Designing a minibinder against an FeS-binding protein

The target was an FeS-binding protein from Actinomycetota.

Target sequence: MHAHVEGAHPVASIRVRLTFPEDLVREPIVHRLSTEHDVVCNIRRADVRDRTGWVILEISGDADHLVDVRRWLEDTGVRVDDLEPYLL

Starting binder sequence: SKKYLYVAQAFKGNYGKLFFLREKEDGVFEGISGIISKKEIKKLSPEIKKILKESSKVFAENGLAALVSPELKKIMEKNQDILMDFLNELLANQ

Predicted structure:
């Protein structure tokens, strides 16, 4: 009954919408996030048109690391909007 | 018009993240993701490995714009049956 408790380092999850301005839509930001950071990314939706795009990501990992990842994303210049965890 | 299943991988250490994206409308995609180990990748058919390598290169070079590129669309269009079978096998092996 308590076999599902993860030790002292629970995995946290955030759901975000990333909006890419024209100069960033060709930058491999999701690829870099997936390969360069200690998180698991799930692409839930993407809308890519002419000169812009957005993606809804679910990002999982240590809570402290997710704070750093969010800062990293903002530093790239993409718009980061928090979404409710149950948006499907 | 026809809407295709897209796949790419991002690789880190001993595992890869597979991103399966289904086009719902022109330019609008829904995604399913899976985790695959390096050992499982090595066991994939040469045909699937080639598709993953080619598609992932387009994504790595072009970010989200890959999803509207003619190059990626041709790769995915050509391989739909194989990709659907691969997705179904991956989901069944949880």
């Amino acid at each position: 009954m308590h076999a599902h408790v993860e030790g002292a380092h629970p995995v946290a999850s955030i759901r975000v919408r990333l909006t890419f301005p024209e100069d960033l839509v060709r930058e491999p930001i999701v690829h870099r996030l997936s390969t360069e950071h200690d998180v698991v990314c799930n692409i839930r939706r993407a809308d890519v048109r002419d000169r812009t795009g957005w993606v809804i990501l679910e990002i999982s990992g240590d809570a402290d690391h997710l704070v750093d990842v969010r800062r990293w994303l903002e530093d790239t210049g993409v718009r980061v909007d928090d979404l409710e965890p149950y948006l499907l | 018009s026809k809407k295709y299943l897209y796949v790419a991988q991002a690789f880190k250490g001993n595992y890869g993240k597979l991103f399966f994206l289904r086009e719902k409308e022109d330019g609008v995609f829904e995604g399913i993701s899976g985790i695959i180990s390096k050992k499982e990748i090595k066991k994939l058919s040469p045909e699937i490995k080639k598709i993953l390598k080619e598609s992932s290169k387009v994504f790595a070079e072009n970010g989200l714009a890959a999803l509207v590129s003619p190059e990626l669309k041709k790769i995915m269009e050509k391989n739909q049956d194989i990709l659907m079978d691969f997705l179904n096998e991956l989901l069944a092996n949880q």

All structures and binding effects described here came from computation, not from measurement.

1. The first variant made the swaps A10P and F29A. Predicted affinity fell relative to the starting design, which remained the reference, meaning the best design so far. Binder A10 had grazed target S34, while binder F29 had packed against target A46 and hydrogen-bonded with it backbone to backbone. The variant could not be placed reliably. Proline may have disrupted the first strand, or the aromatic ring may have been missed.

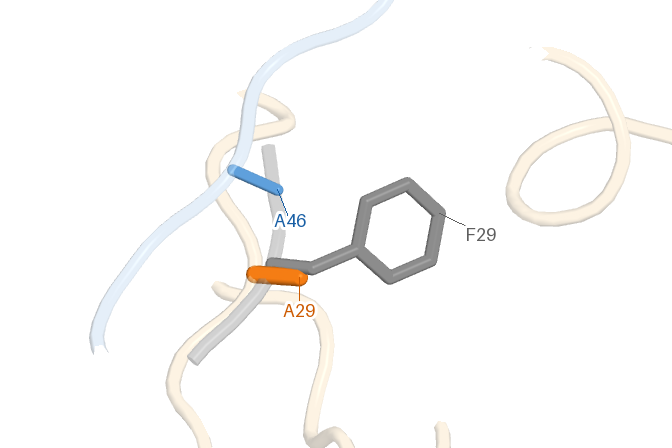
Binder swap F29A beside target A46, with the old side chain in gray, the new in orange and the target in blue. Here and below, any dashes link polar atoms that lie close in one sampled model; a bond that most other predictions lack is treated as absent in the text.

2. Next came G27K with E30W, and predicted affinity fell sharply. In the binder's third strand, G27 had made a backbone hydrogen bond with target V48, and E30 had only brushed target R44 and R45. No trustworthy complex emerged, so it is only a guess that the larger side chains disturbed strand pairing.

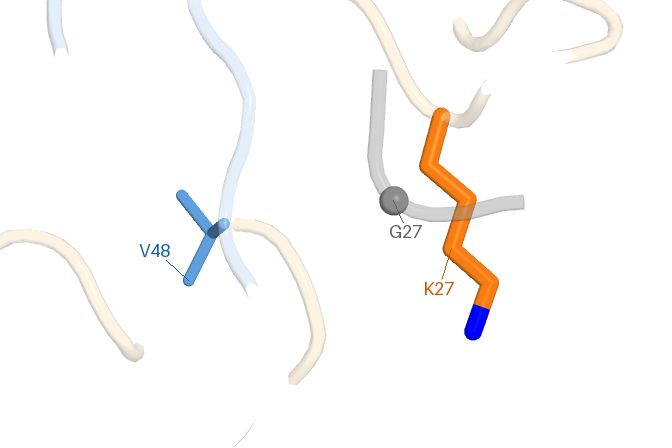
Binder swap G27K beside target V48.

3. Combining F29Y and A65Q left predicted affinity about level, and the reference stood. Binder Y29 kept the contacts with target A46 and also reached V48. Binder Q65 lay against target V25 and R26 and hydrogen-bonded to the backbone of R49, but binder positions 64 and 65 lost their backbone bonds to target V25. Gains and losses may have cancelled.

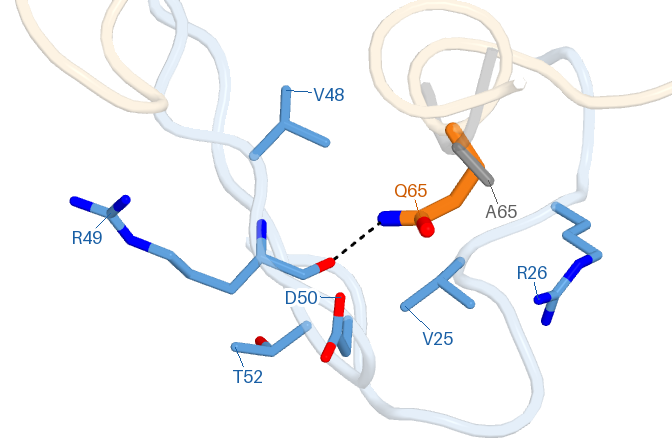
Binder swap A65Q among target V25, R26, V48 and R49.

4. The variant with A60Y and L64W was a far poorer predicted binder. Binder A60 had rested on target H31, and binder L64 had nestled among target F20, V25, V48, G53 and W54. Tryptophan may have been too big for that largely hydrophobic pocket, though there was no dependable model, and the tyrosine could have contributed.

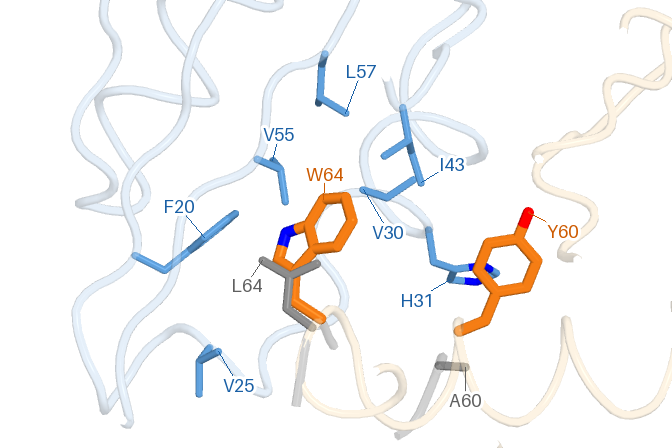
Binder swaps L64W and A60Y with target F20, V25, V30 and H31.

5. Together, L21K, A60V and A65V were predicted to impair binding severely. The original side chains had lain against target I43, H31 and R26, respectively, and the new arrangement was uncertain. A charge beside hydrophobic target I43 could have been costly, as could putting valine, a weak helix former, into the binder's helices.

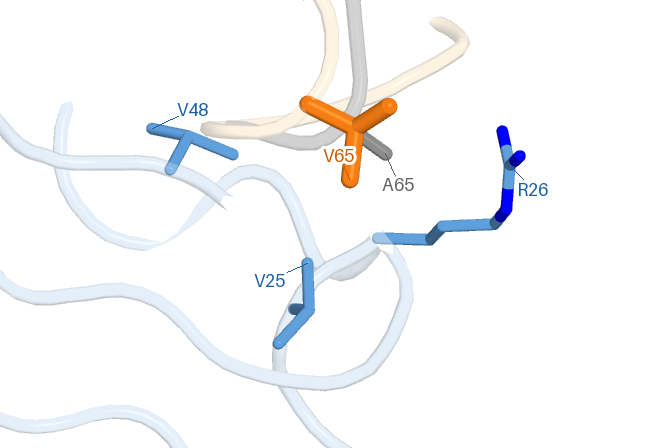
Binder swap A65V near target V25, R26 and V48.

6. With F29W and A65W, predicted affinity fell. Binder W29 preserved the backbone bond and packing with target A46. Binder W65 kept its backbone bond to target V25 and spread across V25, R26, V48 and R51. The contacts did not explain the decline, but covering more of the target was evidently not enough.

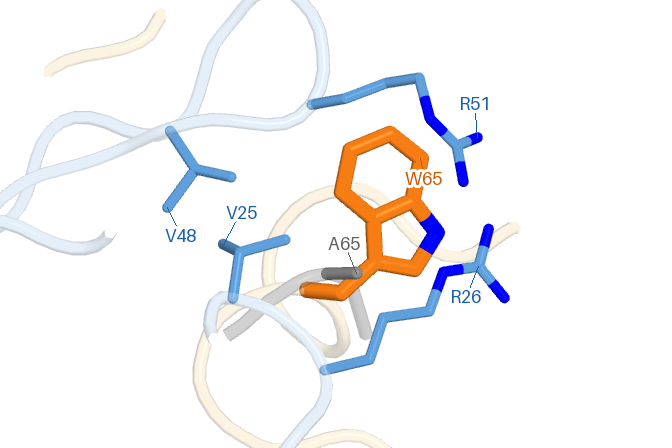
Binder swap A65W with target V25, R26, V48 and R51.

7. The swaps F29A, A60G and N62S produced a much poorer predicted binder. In the reference, these positions had supplied packing on target A46 and H31 and a hydrogen bond to target R26. The variant had no reliable placement. Shortening the side chains probably removed support, and glycine may also have loosened the binder's second helix.

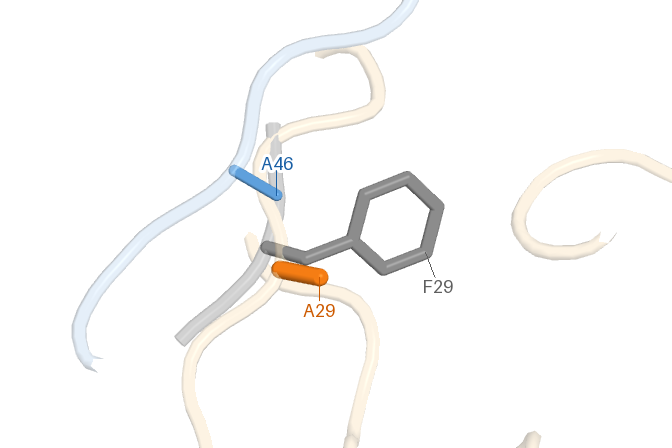
Binder swap F29A next to target A46.

8. The pair K17Q and A60K was predicted to improve binding, and this variant became the reference. Binder Q17 still leaned on target V40 and added a hydrogen bond to the backbone of C41. Binder K60 rested on target H31 as alanine had, and binder I35 gained contact with target V40. A neutral amide may have suited the target's strand edge better than lysine, although neither swap was tested alone.

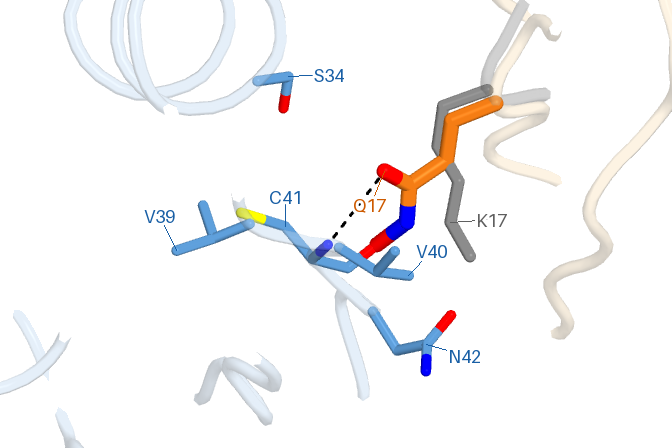
Binder swap K17Q with target S34, V39, V40, C41 and N42.

9. When F11V and F29D were added to the new reference, predicted affinity fell steeply. Binder position 11 only skimmed target T35 either way. Binder D29 formed a salt bridge with target R45 but gave up target A46, whose backbone paired with binder V28 instead. Binder G27 and G31 lost their backbone bonds to target V48 and R44. The strand appeared to have slipped out of register, a cost the salt bridge seemingly could not repay.

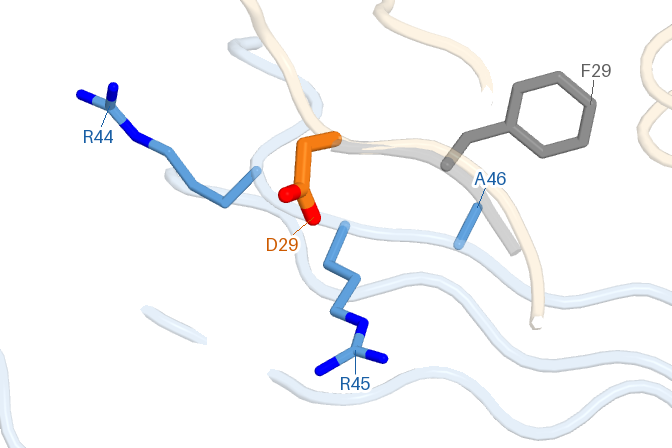
Binder swap F29D beside target R44, R45 and A46.

10. With A8L and A10I, predicted affinity rose, and both swaps were carried forward. Binder I10 packed against target H31 and S34, which alanine had scarcely reached, while binder position 8 still had no lasting target contact. Binder K12, S33 and F59 gained contacts with target S34, N42 and V30, respectively, though binder G63 lost its backbone bond to target R26. The benefit could have come from direct packing or from L8 adjusting the binder's own fold.

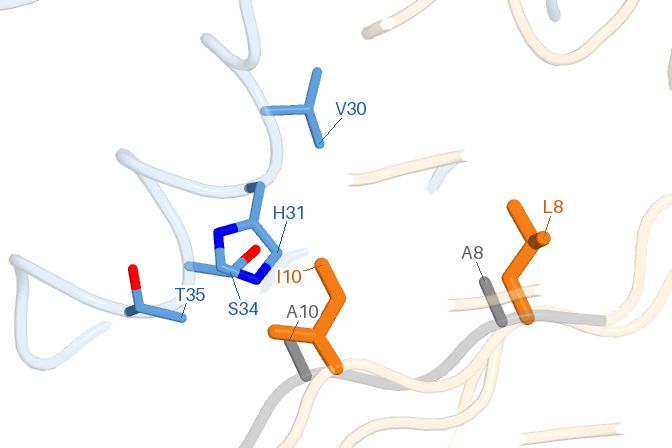
Binder swaps A10I and A8L with target V30, H31, S34 and T35.

11. The next variant, N62P with G63E, was predicted to impair binding greatly. Both original residues had lightly touched the target around V25 and R26. Binder P62 lost that contact, binder E63 settled on target P28, and binder D26 and S33 lost hydrogen bonds to target R49 and N42. Introducing proline and removing glycine may have distorted the turn between the binder's helices.

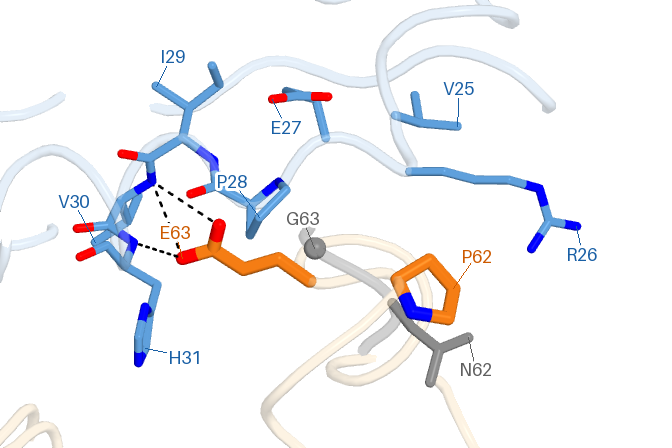
Binder swaps G63E and N62P along target V25, R26, E27 and P28.

12. Introducing L18V, F19M and G31M gave a poorer predicted binder. Binder position 18 stayed off the interface. Binder M19 touched target N42 and I43, where phenylalanine had covered C41 and I43. Binder M31 kept its backbone bond to target R44 and added packing from N42 to R44, while binder L21 lost target I43. The methionines may have crowded a patch that already fitted well.

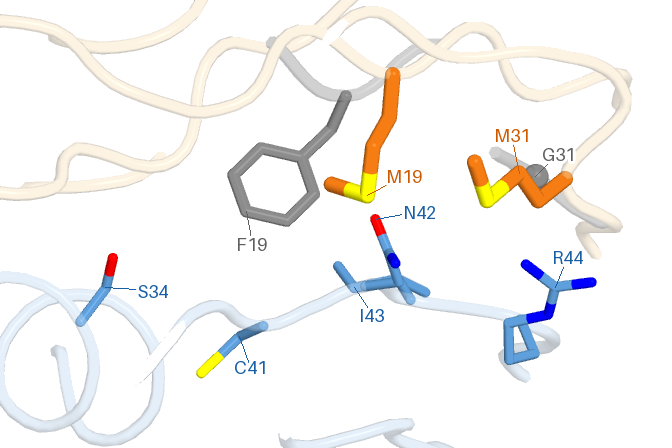
Binder swaps F19M and G31M with target C41, N42, I43 and R44.

13. After F20Y and L67Y, predicted affinity fell a long way. Binder position 20 made no steady target contact in either form, and binder Y67 met target V48 as leucine had. Binder L21 lost its packing on target I43, and binder S33 its backbone bond to target N42. These modest changes did not fully explain so large a drop.

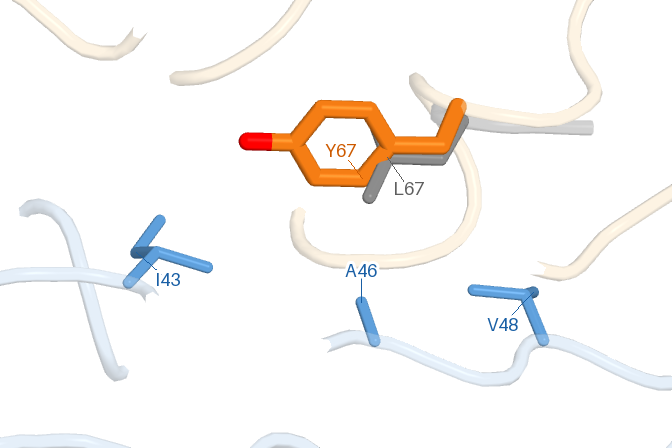
Binder swap L67Y near target I43, A46 and V48.

14. The swaps I35E and A65F were predicted to impair binding. Binder I35 had packed against target V40, which glutamate hardly reached. Binder F65 kept alanine's contacts and added packing on target V25, but hydrogen bonds from binder D26 and S33 to target R49 and N42 disappeared. Losing a hydrophobic partner for target V40 was a plausible cause, though the new ring could have shared the blame.

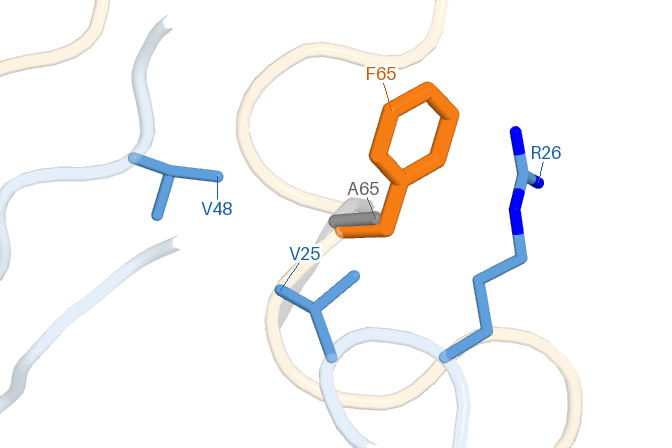
Binder swap A65F beside target V25, R26 and V48.

15. Pairing Q17Y with I35S made predicted affinity fall. Binder Y17 still touched target V40 but lacked glutamine's hydrogen bond to the C41 backbone. Binder S35 only grazed target V40 and N42, and binder S33 lost its hold on target N42. Both polar and hydrophobic contacts seemed to matter at this end of the strand.

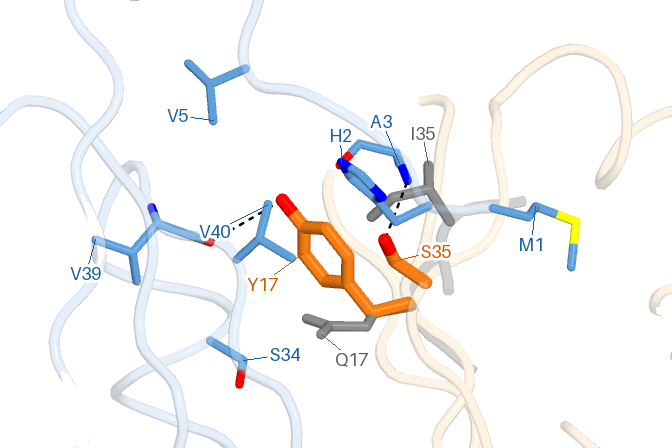
Binder swaps Q17Y and I35S with target S34, V39 and V40.

16. A variant bearing K12M, F20L and G27A was a poorer predicted binder. Binder M12 lay on target S34 and T35 but could not replace lysine's hydrogen bonds to the S34 and V39 backbone. Binder L20 stayed outside the interface. Binder A27 kept its backbone bond and added packing on target V48 and R49, while binder D26 lost its bond to target R49. The new packing may not have offset the lost polar contacts.

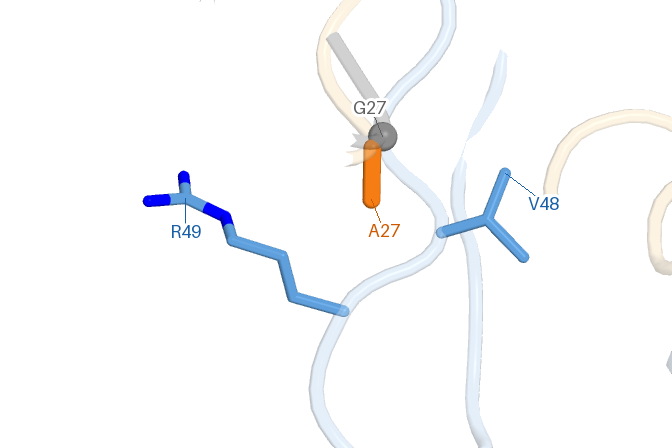
Binder swap G27A next to target V48 and R49.

17. With N62Q and L64N, predicted affinity fell heavily. Binder position 62 brushed target V25 and R26 both before and after. Binder N64 retained only target F20, losing leucine's packing on V48, G53 and W54 and its backbone bond to V25. A polar amide in this hydrophobic pocket was the likelier cause, although that swap was not isolated.

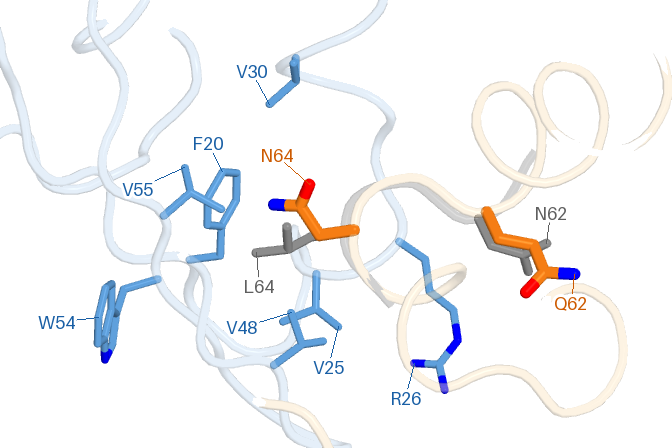
Binder swaps L64N and N62Q among target F20, V25, R26, V48 and W54.

18. The combination of Q9A, I10A and V28S was predicted to improve binding and became the reference. Binder A9 now grazed target H31, and binder A10 kept target H31 while releasing S34. Binder S28 sat against target D47, which valine had scarcely touched. Binder K12 traded its bonds to the target backbone for packing on T35, while binder Q17 gained a hydrogen bond to the backbone of target S34. Smaller side chains may have let the binder settle differently, but no single swap could be credited.

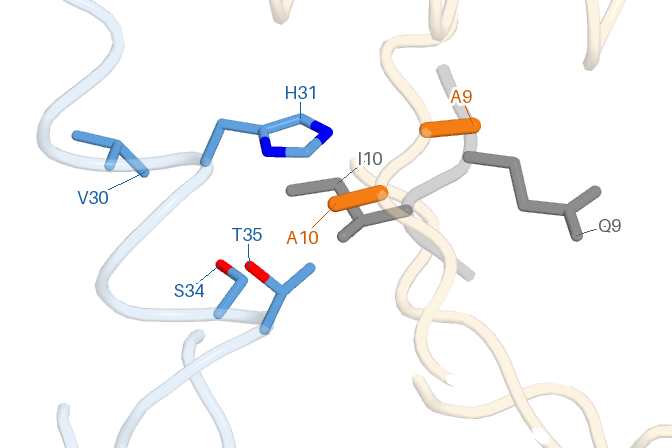
Binder swaps I10A and Q9A with target V30, H31, S34 and T35.

That last variant was the best overall, a far better predicted binder than the start, with a confidently modelled interface. It carried A8L, Q9A, K17Q, V28S and A60K, with position 10 back at alanine.

Final binder sequence: SKKYLYVLAAFKGNYGQLFFLREKEDGSFEGISGIISKKEIKKLSPEIKKILKESSKVFKENGLAALVSPELKKIMEKNQDILMDFLNELLANQ

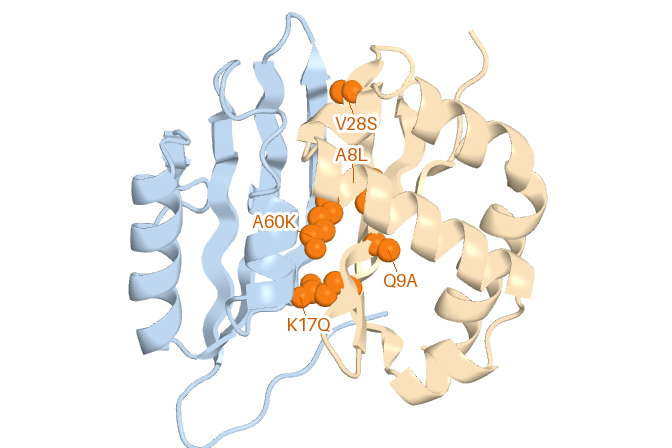
The whole final complex, with the target in pale blue, the binder in pale orange and side chains that differ from the start as orange spheres.

So what did this target want from a binder? The predictions favored a strand paired in register with the target's backbone around R44 and A46, with glycine at binder position 31 and an aromatic ring at 29. Phenylalanine served there and tyrosine appeared tolerable. They also favored leucine at binder position 64, in the pocket formed by target F20, V48, G53 and W54, with the backbone of binder L64 and A65 bonded to target V25. Hydrophobic binder residues F19, L21 and I35 covered target C41, I43 and V40.

Around that core, the best predicted binder used Q17 to hydrogen-bond to the target backbone at S34, V39 and C41. Binder S33 engaged target N42, and binder K12 formed a salt bridge with target D38. Binder A10, F59 and K60 gathered around target H31, and a large side chain at binder position 10 was not required.

Because swaps always came in groups, the warnings are inferences. The predictions disfavored variants with charge at binder positions 21, 29 or 35, alanine or tryptophan at 29, a polar or oversized residue at 64, aromatic rings at 65 or 67, or proline at 10 or 62. Every variant that replaced binder glycine 27, 31 or 63 also fared worse. Overall, the predictions favored intact backbone pairing and snug hydrophobic packing over added bulk.